Substitutions in a minibinder against a Bacillus family 2 glycosyltransferase

The starting design is a 93-residue minibinder that sits against its target, a glycosyltransferase family 2 protein from Bacillus, mainly through its third and fourth β-strands. All structures and binding outcomes described here are computed predictions, not measurements.

Target sequence: TEIKEKIIMKPFLSACLIVKNEEEMLGKCLESLRRVIEEIIVVDTGSTDSTKEIARQFTDKVYDFEWMNDFSEARNFAASKANGEWIIAIDADECVDPDNFKEAIKEIKFHQNKFNMYLVEITSFSGALGENTTVNQMPRIYVNDGTICYKRAIHEQLEAVEGGLRVSLSSLKVYHYGYLSNVVVKQDKKS

Starting design: LSKLSSKYQEDTQKLGNIEVSVVLENGRLTIFIEPLEKPKKGKKNPVTFKIKDEKIKLNKEPYTLTIFLTVESEDENGKIHTYELEVTFPLEQ

Here is the predicted structure of the unmutated complex.
Amino acid sequence: TEIKEKIIMKPFLSACLIVKNEEEMLGKCLESLRRVIEEIIVVDTGSTDSTKEIARQFTDKVYDFEWMNDFSEARNFAASKANGEWIIAIDADECVDPDNFKEAIKEIKFHQNKFNMYLVEITSFSGALGENTTVNQMPRIYVNDGTICYKRAIHEQLEAVEGGLRVSLSSLKVYHYGYLSNVVVKQDKKS
Amino acid sequence: LSKLSSKYQEDTQKLGNIEVSVVLENGRLTIFIEPLEKPKKGKKNPVTFKIKDEKIKLNKEPYTLTIFLTVESEDENGKIHTYELEVTFPLEQ
Repeated sequence: TEIKEKIIMKPFLSACLIVKNEEEMLGKCLESLRRVIEEIIVVDTGSTDSTKEIARQFTDKVYDFEWMNDFSEARNFAASKANGEWIIAIDADECVDPDNFKEAIKEIKFHQNKFNMYLVEITSFSGALGENTTVNQMPRIYVNDGTICYKRAIHEQLEAVEGGLRVSLSSLKVYHYGYLSNVVVKQDKKS
Repeated sequence: LSKLSSKYQEDTQKLGNIEVSVVLENGRLTIFIEPLEKPKKGKKNPVTFKIKDEKIKLNKEPYTLTIFLTVESEDENGKIHTYELEVTFPLEQ
């Protein structure tokens, strides 16, 4: 009998999302990711709308997590399901540009283990017509080897629990639309 | 857009139980944070640490790059220490 060896390829990068009641934006978020990321993990912390149904259109890795007022536990739970060498944390009301994302992945691969964390540029849109922008650098990409995890129940942030932080800016740009949907609804009288 | 100096520049500071280095080289800004007492491989740090906030400002007169960095550490007793750093690197035109 022939023995077939199954080689399990580890993803390079896993996207980890924690979500609650994001039926309006999650589909756009996941659509922007689906062709450029190998693994998407969605952790639902108590949605009562179509959020989980939408997530299942993009990934089989949809998990329920009991909300205990601790964002770090939810994000670390999502990370615990990730098989990627690296993790990117993305919020459900964010999108990426696939070509930009591919270039950022090449950048990370080029540097191998020189860095263990990358900052991403997050552009948030607000105002009546989305005319206002705020740009921030945020640590969102980190190595999945147990040396870095989220800490703190609120205002959760990535911390090194083993070794040092070696942080670089990435070329990745993330676009945040959460504020815009509220503004658009309020200004829906013709613009 | 943000073509930075190719010259190697570094600012390293010891802050409590950690060391923070901000490095500018070949257009890339890198931040290193290490515990001063390095545990053996595979052991937990006696202090954990994170970048709490980071801003980058390009100045035109004089032509410099300024990094504003907030670093936070937590010691073994759970005490939080916050350090605010401002690092300025001259740039070449």

Binder strand 3 pairs with a target strand, with backbone hydrogen bonds from I31 to target V167 and from I33 to target L165. Along the same binder strand, R28 forms a salt bridge with target E107, and L29, T30 and F32 rest on target L169, F115 and R166, respectively. On binder strand 4, F49, I51 and I56 cover a nonpolar stretch of the target made up of A160, L165, V167 and L169, while T48 and K50 meet target E159 and E54 lies against target L119. Outside these strands, binder N45 hydrogen bonds to the target loop at V161 and G163, and binder E72 pairs with target R152.

Each step makes a substitution in the binder and compares the variant with the reference, the best design up to that point. The starting design is the first reference.

1. I33R is predicted to bind much more weakly than the reference. The isoleucine lies in strand 3, where it both pairs with target L165 through the backbone and packs against it. With arginine there, the binder cannot be placed reliably on the target. A long, charged side chain is probably a poor partner for leucine at a point where the two backbones must stay close, and I33 is retained.

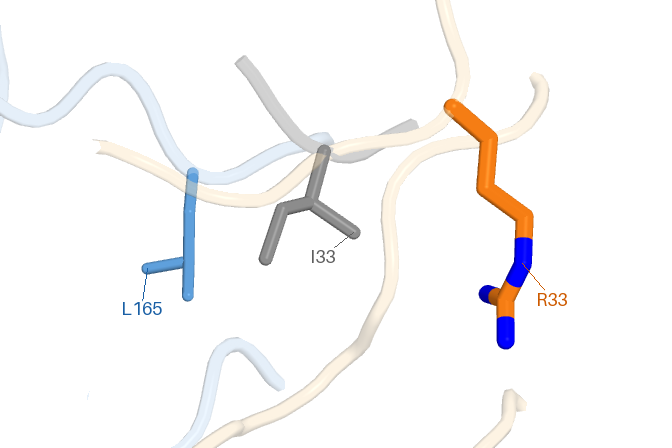
Close-up of I33R laid onto the reference pose, with the old side chain in gray, the new one in orange and target L165 in blue. The close-ups each come from a single predicted structure, whose polar contacts are dashed; the discussion ignores those that don't recur across predictions.

2. Y63F leaves predicted binding essentially unchanged. Position 63 is in a binder loop, and neither tyrosine nor phenylalanine keeps up any contact with the target. The substitution removes only a hydroxyl group, which apparently matters little here. The reference keeps its tyrosine.

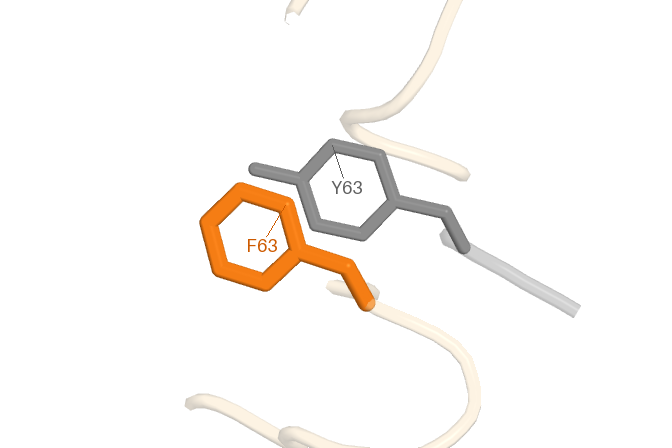
Close-up of Y63F, with no target residue near enough to be drawn.

3. With I33W, the design is predicted to bind more weakly. No dependable model of the complex emerges, so it is unclear what becomes of the backbone pairing and packing that isoleucine makes with target L165. Tryptophan is largely nonpolar, which suggests that hydrophobicity alone is not enough at this strand 3 position and that the broad indole ring is hard to accommodate. The substitution is dropped.

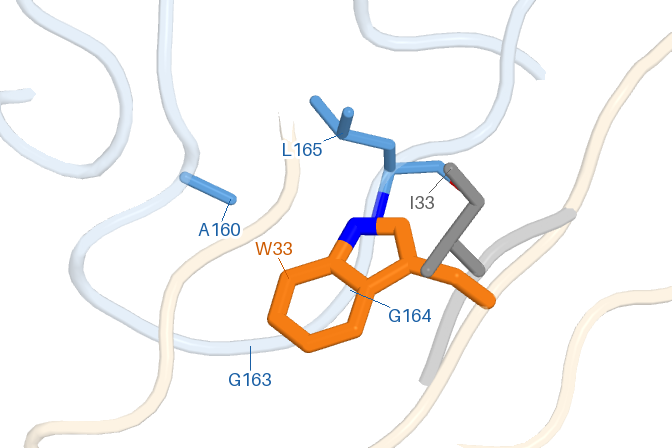
Close-up of I33W laid onto the reference pose, with target A160, G163, G164 and L165.

4. The F49N variant is predicted to bind more weakly and is set aside. In the reference, the phenyl ring extends from strand 4 to lie against target A160, G164 and L165, whereas the asparagine variant has no well-defined bound arrangement. The alanine and leucine side chains offer an amide no hydrogen bonds to replace those it makes with water, so a polar residue probably suits this patch poorly.

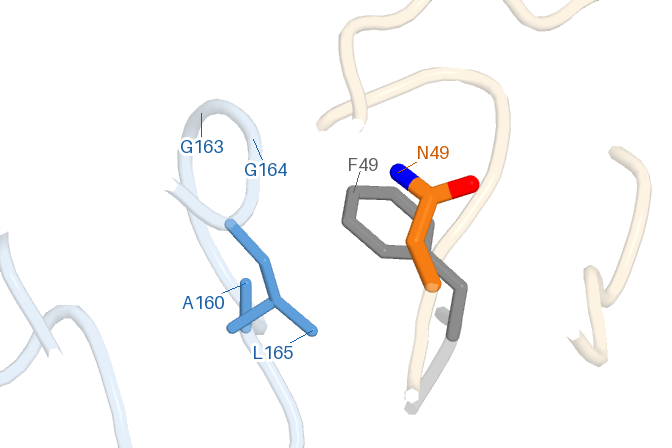
Close-up of F49N beside target A160, G163, G164 and L165.

5. K50R is predicted to bind much more tightly. The lysine on strand 4 lies against target Q157 and E159; arginine preserves that packing and adds a salt bridge to E159. Its flat guanidinium group reaches slightly farther than the lysine amine and is well shaped to pair with a carboxylate, which plausibly accounts for the gain. It also comes near the like charge of target R152, but any repulsion appears to be outweighed. This variant becomes the reference.

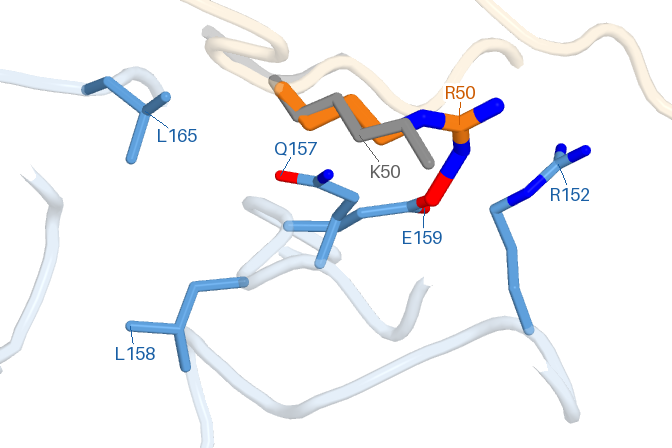
Close-up of K50R with target R152, Q157, L158, E159 and L165.

6. Weaker binding is predicted for R28V, made on the K50R reference. The arginine on strand 3 hydrogen bonds to target H111 and S168 and lies along H111 and F115. Valine only grazes F115 and S168. Although valine is generally comfortable in a β-strand, its side chain cannot form hydrogen bonds and seems too short to reach the target helix that carries H111. R28 stays.

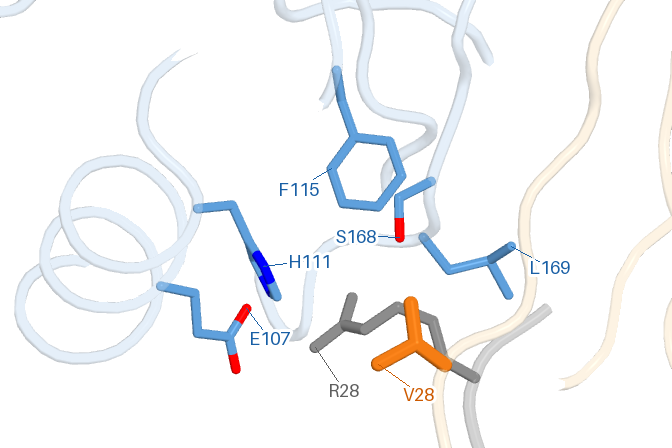
Close-up of R28V with target E107, H111, F115, S168 and L169.

7. E34Y gives a design that is predicted to bind much more weakly. The glutamate on strand 3 makes only glancing contact with target G164. Tyrosine settles against that glycine, and binder T30 gains packing on target S168. These added contacts do not explain the loss, and they show that a fuller interface need not be a more favorable one. The reference is unchanged.

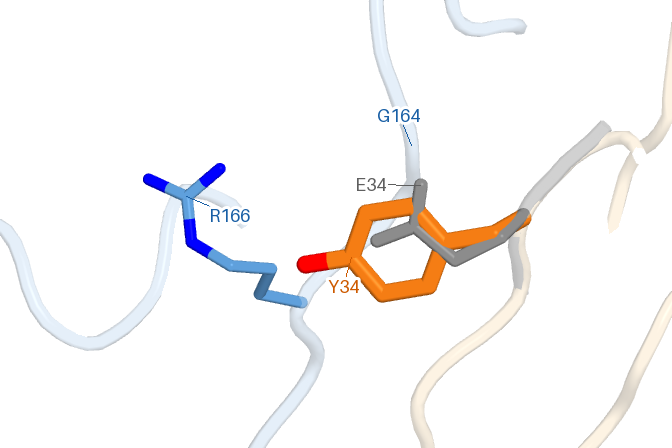
Close-up of E34Y next to target G164 and R166.

8. F49Y is predicted to bind more weakly. Tyrosine keeps the phenylalanine's backbone hydrogen bond with target A160 and its packing on A160, G164 and L165, and adds hydrogen bonds to the target backbone at G163 and G164. Elsewhere, binder R28 and L29 gain hydrogen bonds to the backbone of target L169, while binder K52 comes close to the like-charged target R152. That repulsion, or the cost of taking the hydroxyl out of water, may outweigh the new bonds. The latter reading agrees with F49N in suggesting that polar groups are disfavored here. The tyrosine is not adopted.

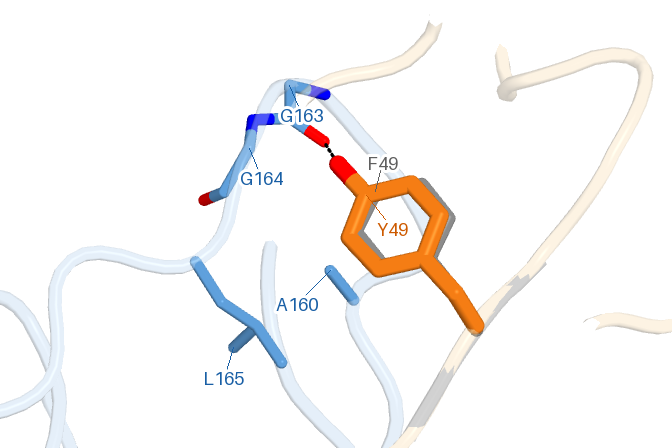
Close-up of F49Y with target A160, G163, G164 and L165.

9. For I33V, the prediction is weaker binding. Valine maintains both the backbone hydrogen bond and the packing with target L165, so the pattern of contacts does not distinguish it from isoleucine. It is one methylene group smaller and may fill the space beside the leucine less completely. Taken with the arginine and tryptophan variants, this suggests a nonpolar site with a narrow tolerance for size, and isoleucine remains in place.

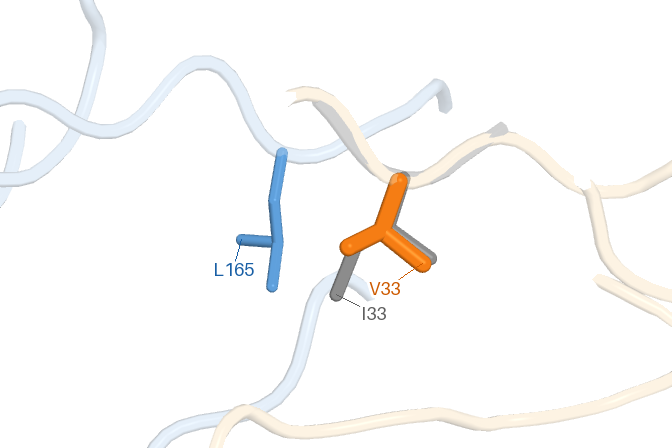
Close-up of I33V against target L165.

10. The charge reversal E74K is predicted to bind more weakly. In the reference, this strand 5 glutamate sits near another negative charge, target E159. Lysine removes that pairing and just brushes target R152, while binder E72 forms a salt bridge with R152. The contacts give no clear reason for the loss, although the lysine may simply exchange one like-charged neighbor for another on a surface that carries both signs. E74 is kept.

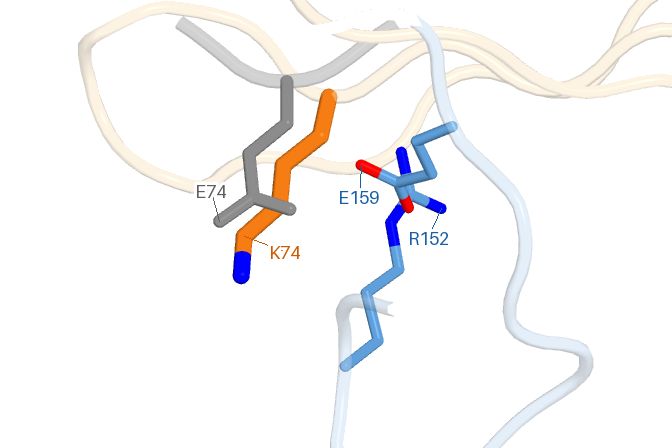
Close-up of E74K with target R152 and E159.

11. With T48Y, the binder is predicted to bind much more weakly. The threonine on strand 4 hydrogen bonds to target E159 and rests against V161. The tyrosine variant cannot be positioned with confidence, so its contacts are unknown. Threonine holds a hydroxyl and a methyl group close to the backbone, which suits adjacent polar and nonpolar partners. Tyrosine carries its hydroxyl at the far end of a bulky ring and probably cannot reproduce that fit. It is not carried forward.

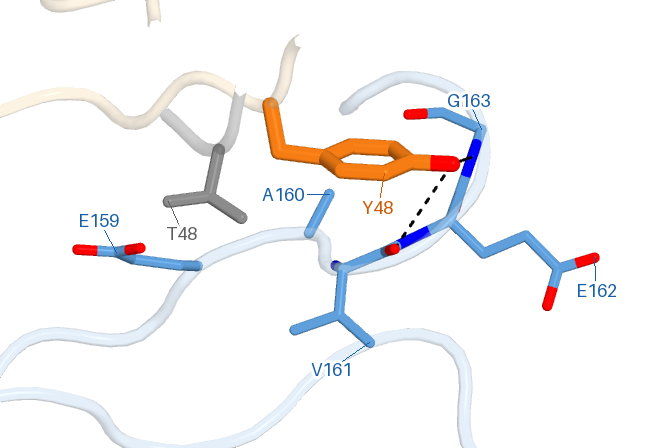
Close-up of T48Y with target E159, A160, V161, E162 and G163.

12. Much weaker binding is predicted for I51K. The isoleucine on strand 4 packs against target V167, whereas lysine lies against the polar Q157 instead. Binder N45 loses its backbone hydrogen bond with target V161, and both N45 and T48 lose their packing on that residue. Hydrogen bonds from binder R28 and L29 to the backbone of target L169 appear, as does the salt bridge between binder E72 and target R152, but they evidently do not compensate. A likely reading is that the charged side chain gives up a hydrophobic contact and loosens the hold on the target loop. The reference retains I51.

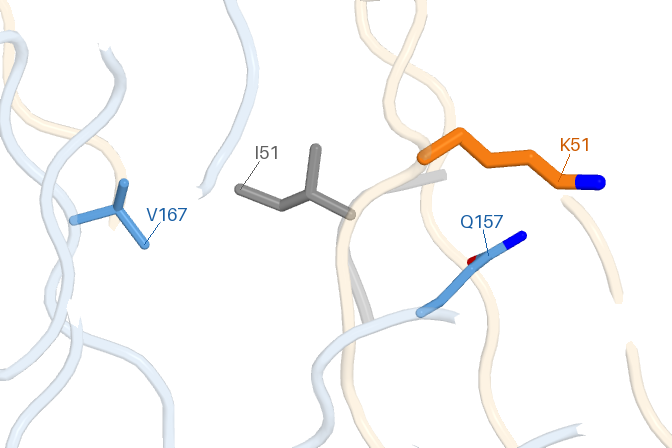
Close-up of I51K with target Q157 and V167.

13. E54V is predicted to bind more tightly. The glutamate on strand 4 lies against target L119 and Q137, and valine keeps only the contact with L119. The gain may therefore come from a better chemical match, with a nonpolar side chain replacing a charged one beside the leucine. Valine's β-branched shape also favors a strand conformation. The variant, carrying K50R+E54V, becomes the reference.

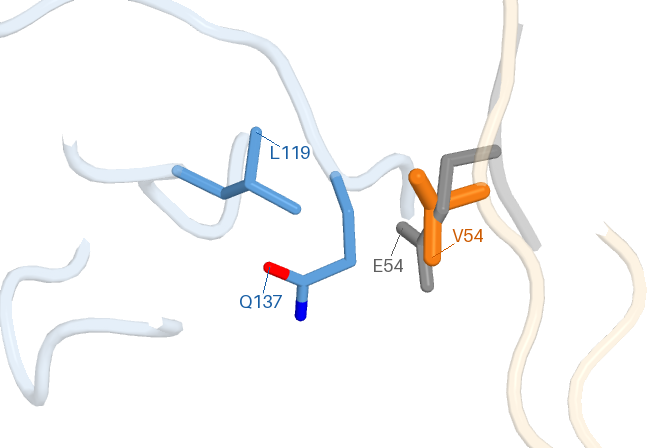
Close-up of E54V beside target L119 and Q137.

14. With F49P, the design is predicted to bind more tightly. Proline retains the packing on target A160 and L165 but gives up the ring's contact with G164. The backbone hydrogen bond with A160 also persists, which is possible because proline, though lacking an amide hydrogen, can still accept through its carbonyl. Elsewhere, binder P35 comes to rest on target G163, and binder K44 packs against target V161 and forms a salt bridge with E162. Unlike asparagine and tyrosine, proline adds no polar group, and its compact, rigid ring may let the binder settle closer to the target loop. F49P joins K50R+E54V in the reference.

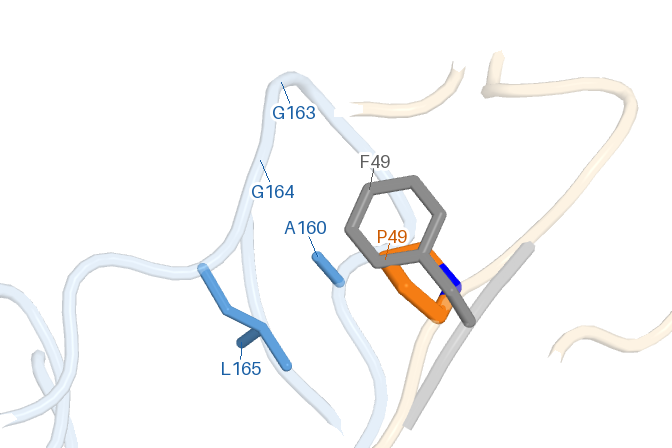
Close-up of F49P with target A160, G163, G164 and L165.

15. I33W, now made on the F49P+K50R+E54V reference, is predicted to bind much more weakly. Isoleucine still pairs with and packs against target L165 in this background, and tryptophan again leaves the binder without a reliable placement. The smaller residue at position 49, which also contacts L165, does not appear to make room for an indole ring. The substitution is discarded.

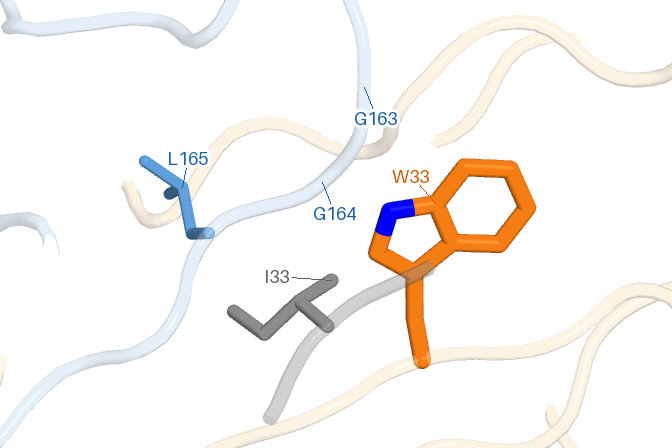
Close-up of I33W near target G163, G164 and L165.

The best design overall carries F49P+K50R+E54V. It is predicted to bind much more tightly than the starting design, and its interface is modelled with confidence.

Final design: LSKLSSKYQEDTQKLGNIEVSVVLENGRLTIFIEPLEKPKKGKKNPVTPRIKDVKIKLNKEPYTLTIFLTVESEDENGKIHTYELEVTFPLEQ

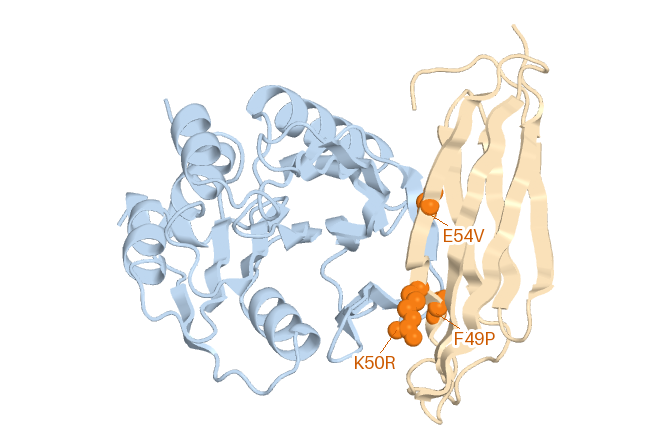
The whole final complex, with the target in pale blue, the binder in pale orange and the side chains that differ from the start (F49P+K50R+E54V) as orange spheres.

Against this target, the predictions favor a binder that pairs its strand 3 backbone with target L165 and V167 and covers the adjoining nonpolar surface with closely fitting side chains. Isoleucine is preferred at binder position 33 over valine, tryptophan and arginine, and at position 51 over lysine. Position 49 does best with proline, followed by phenylalanine, and position 54 does better with valine than with glutamate beside target L119.

Around this nonpolar center, the predictions favor polar side chains of suitable reach: arginine at binder position 50 for a salt bridge to target E159, a small threonine at 48 to hydrogen bond to the same glutamate, and a long arginine at 28 to span target H111 and S168. They disfavor charged or polar groups on the nonpolar surface, large aromatic rings at binder positions 33, 34 and 48, and lysine at 74 near target R152. Added contacts alone are a poor guide, since the favored side chains appear to be those that match their target neighbors in size and polarity.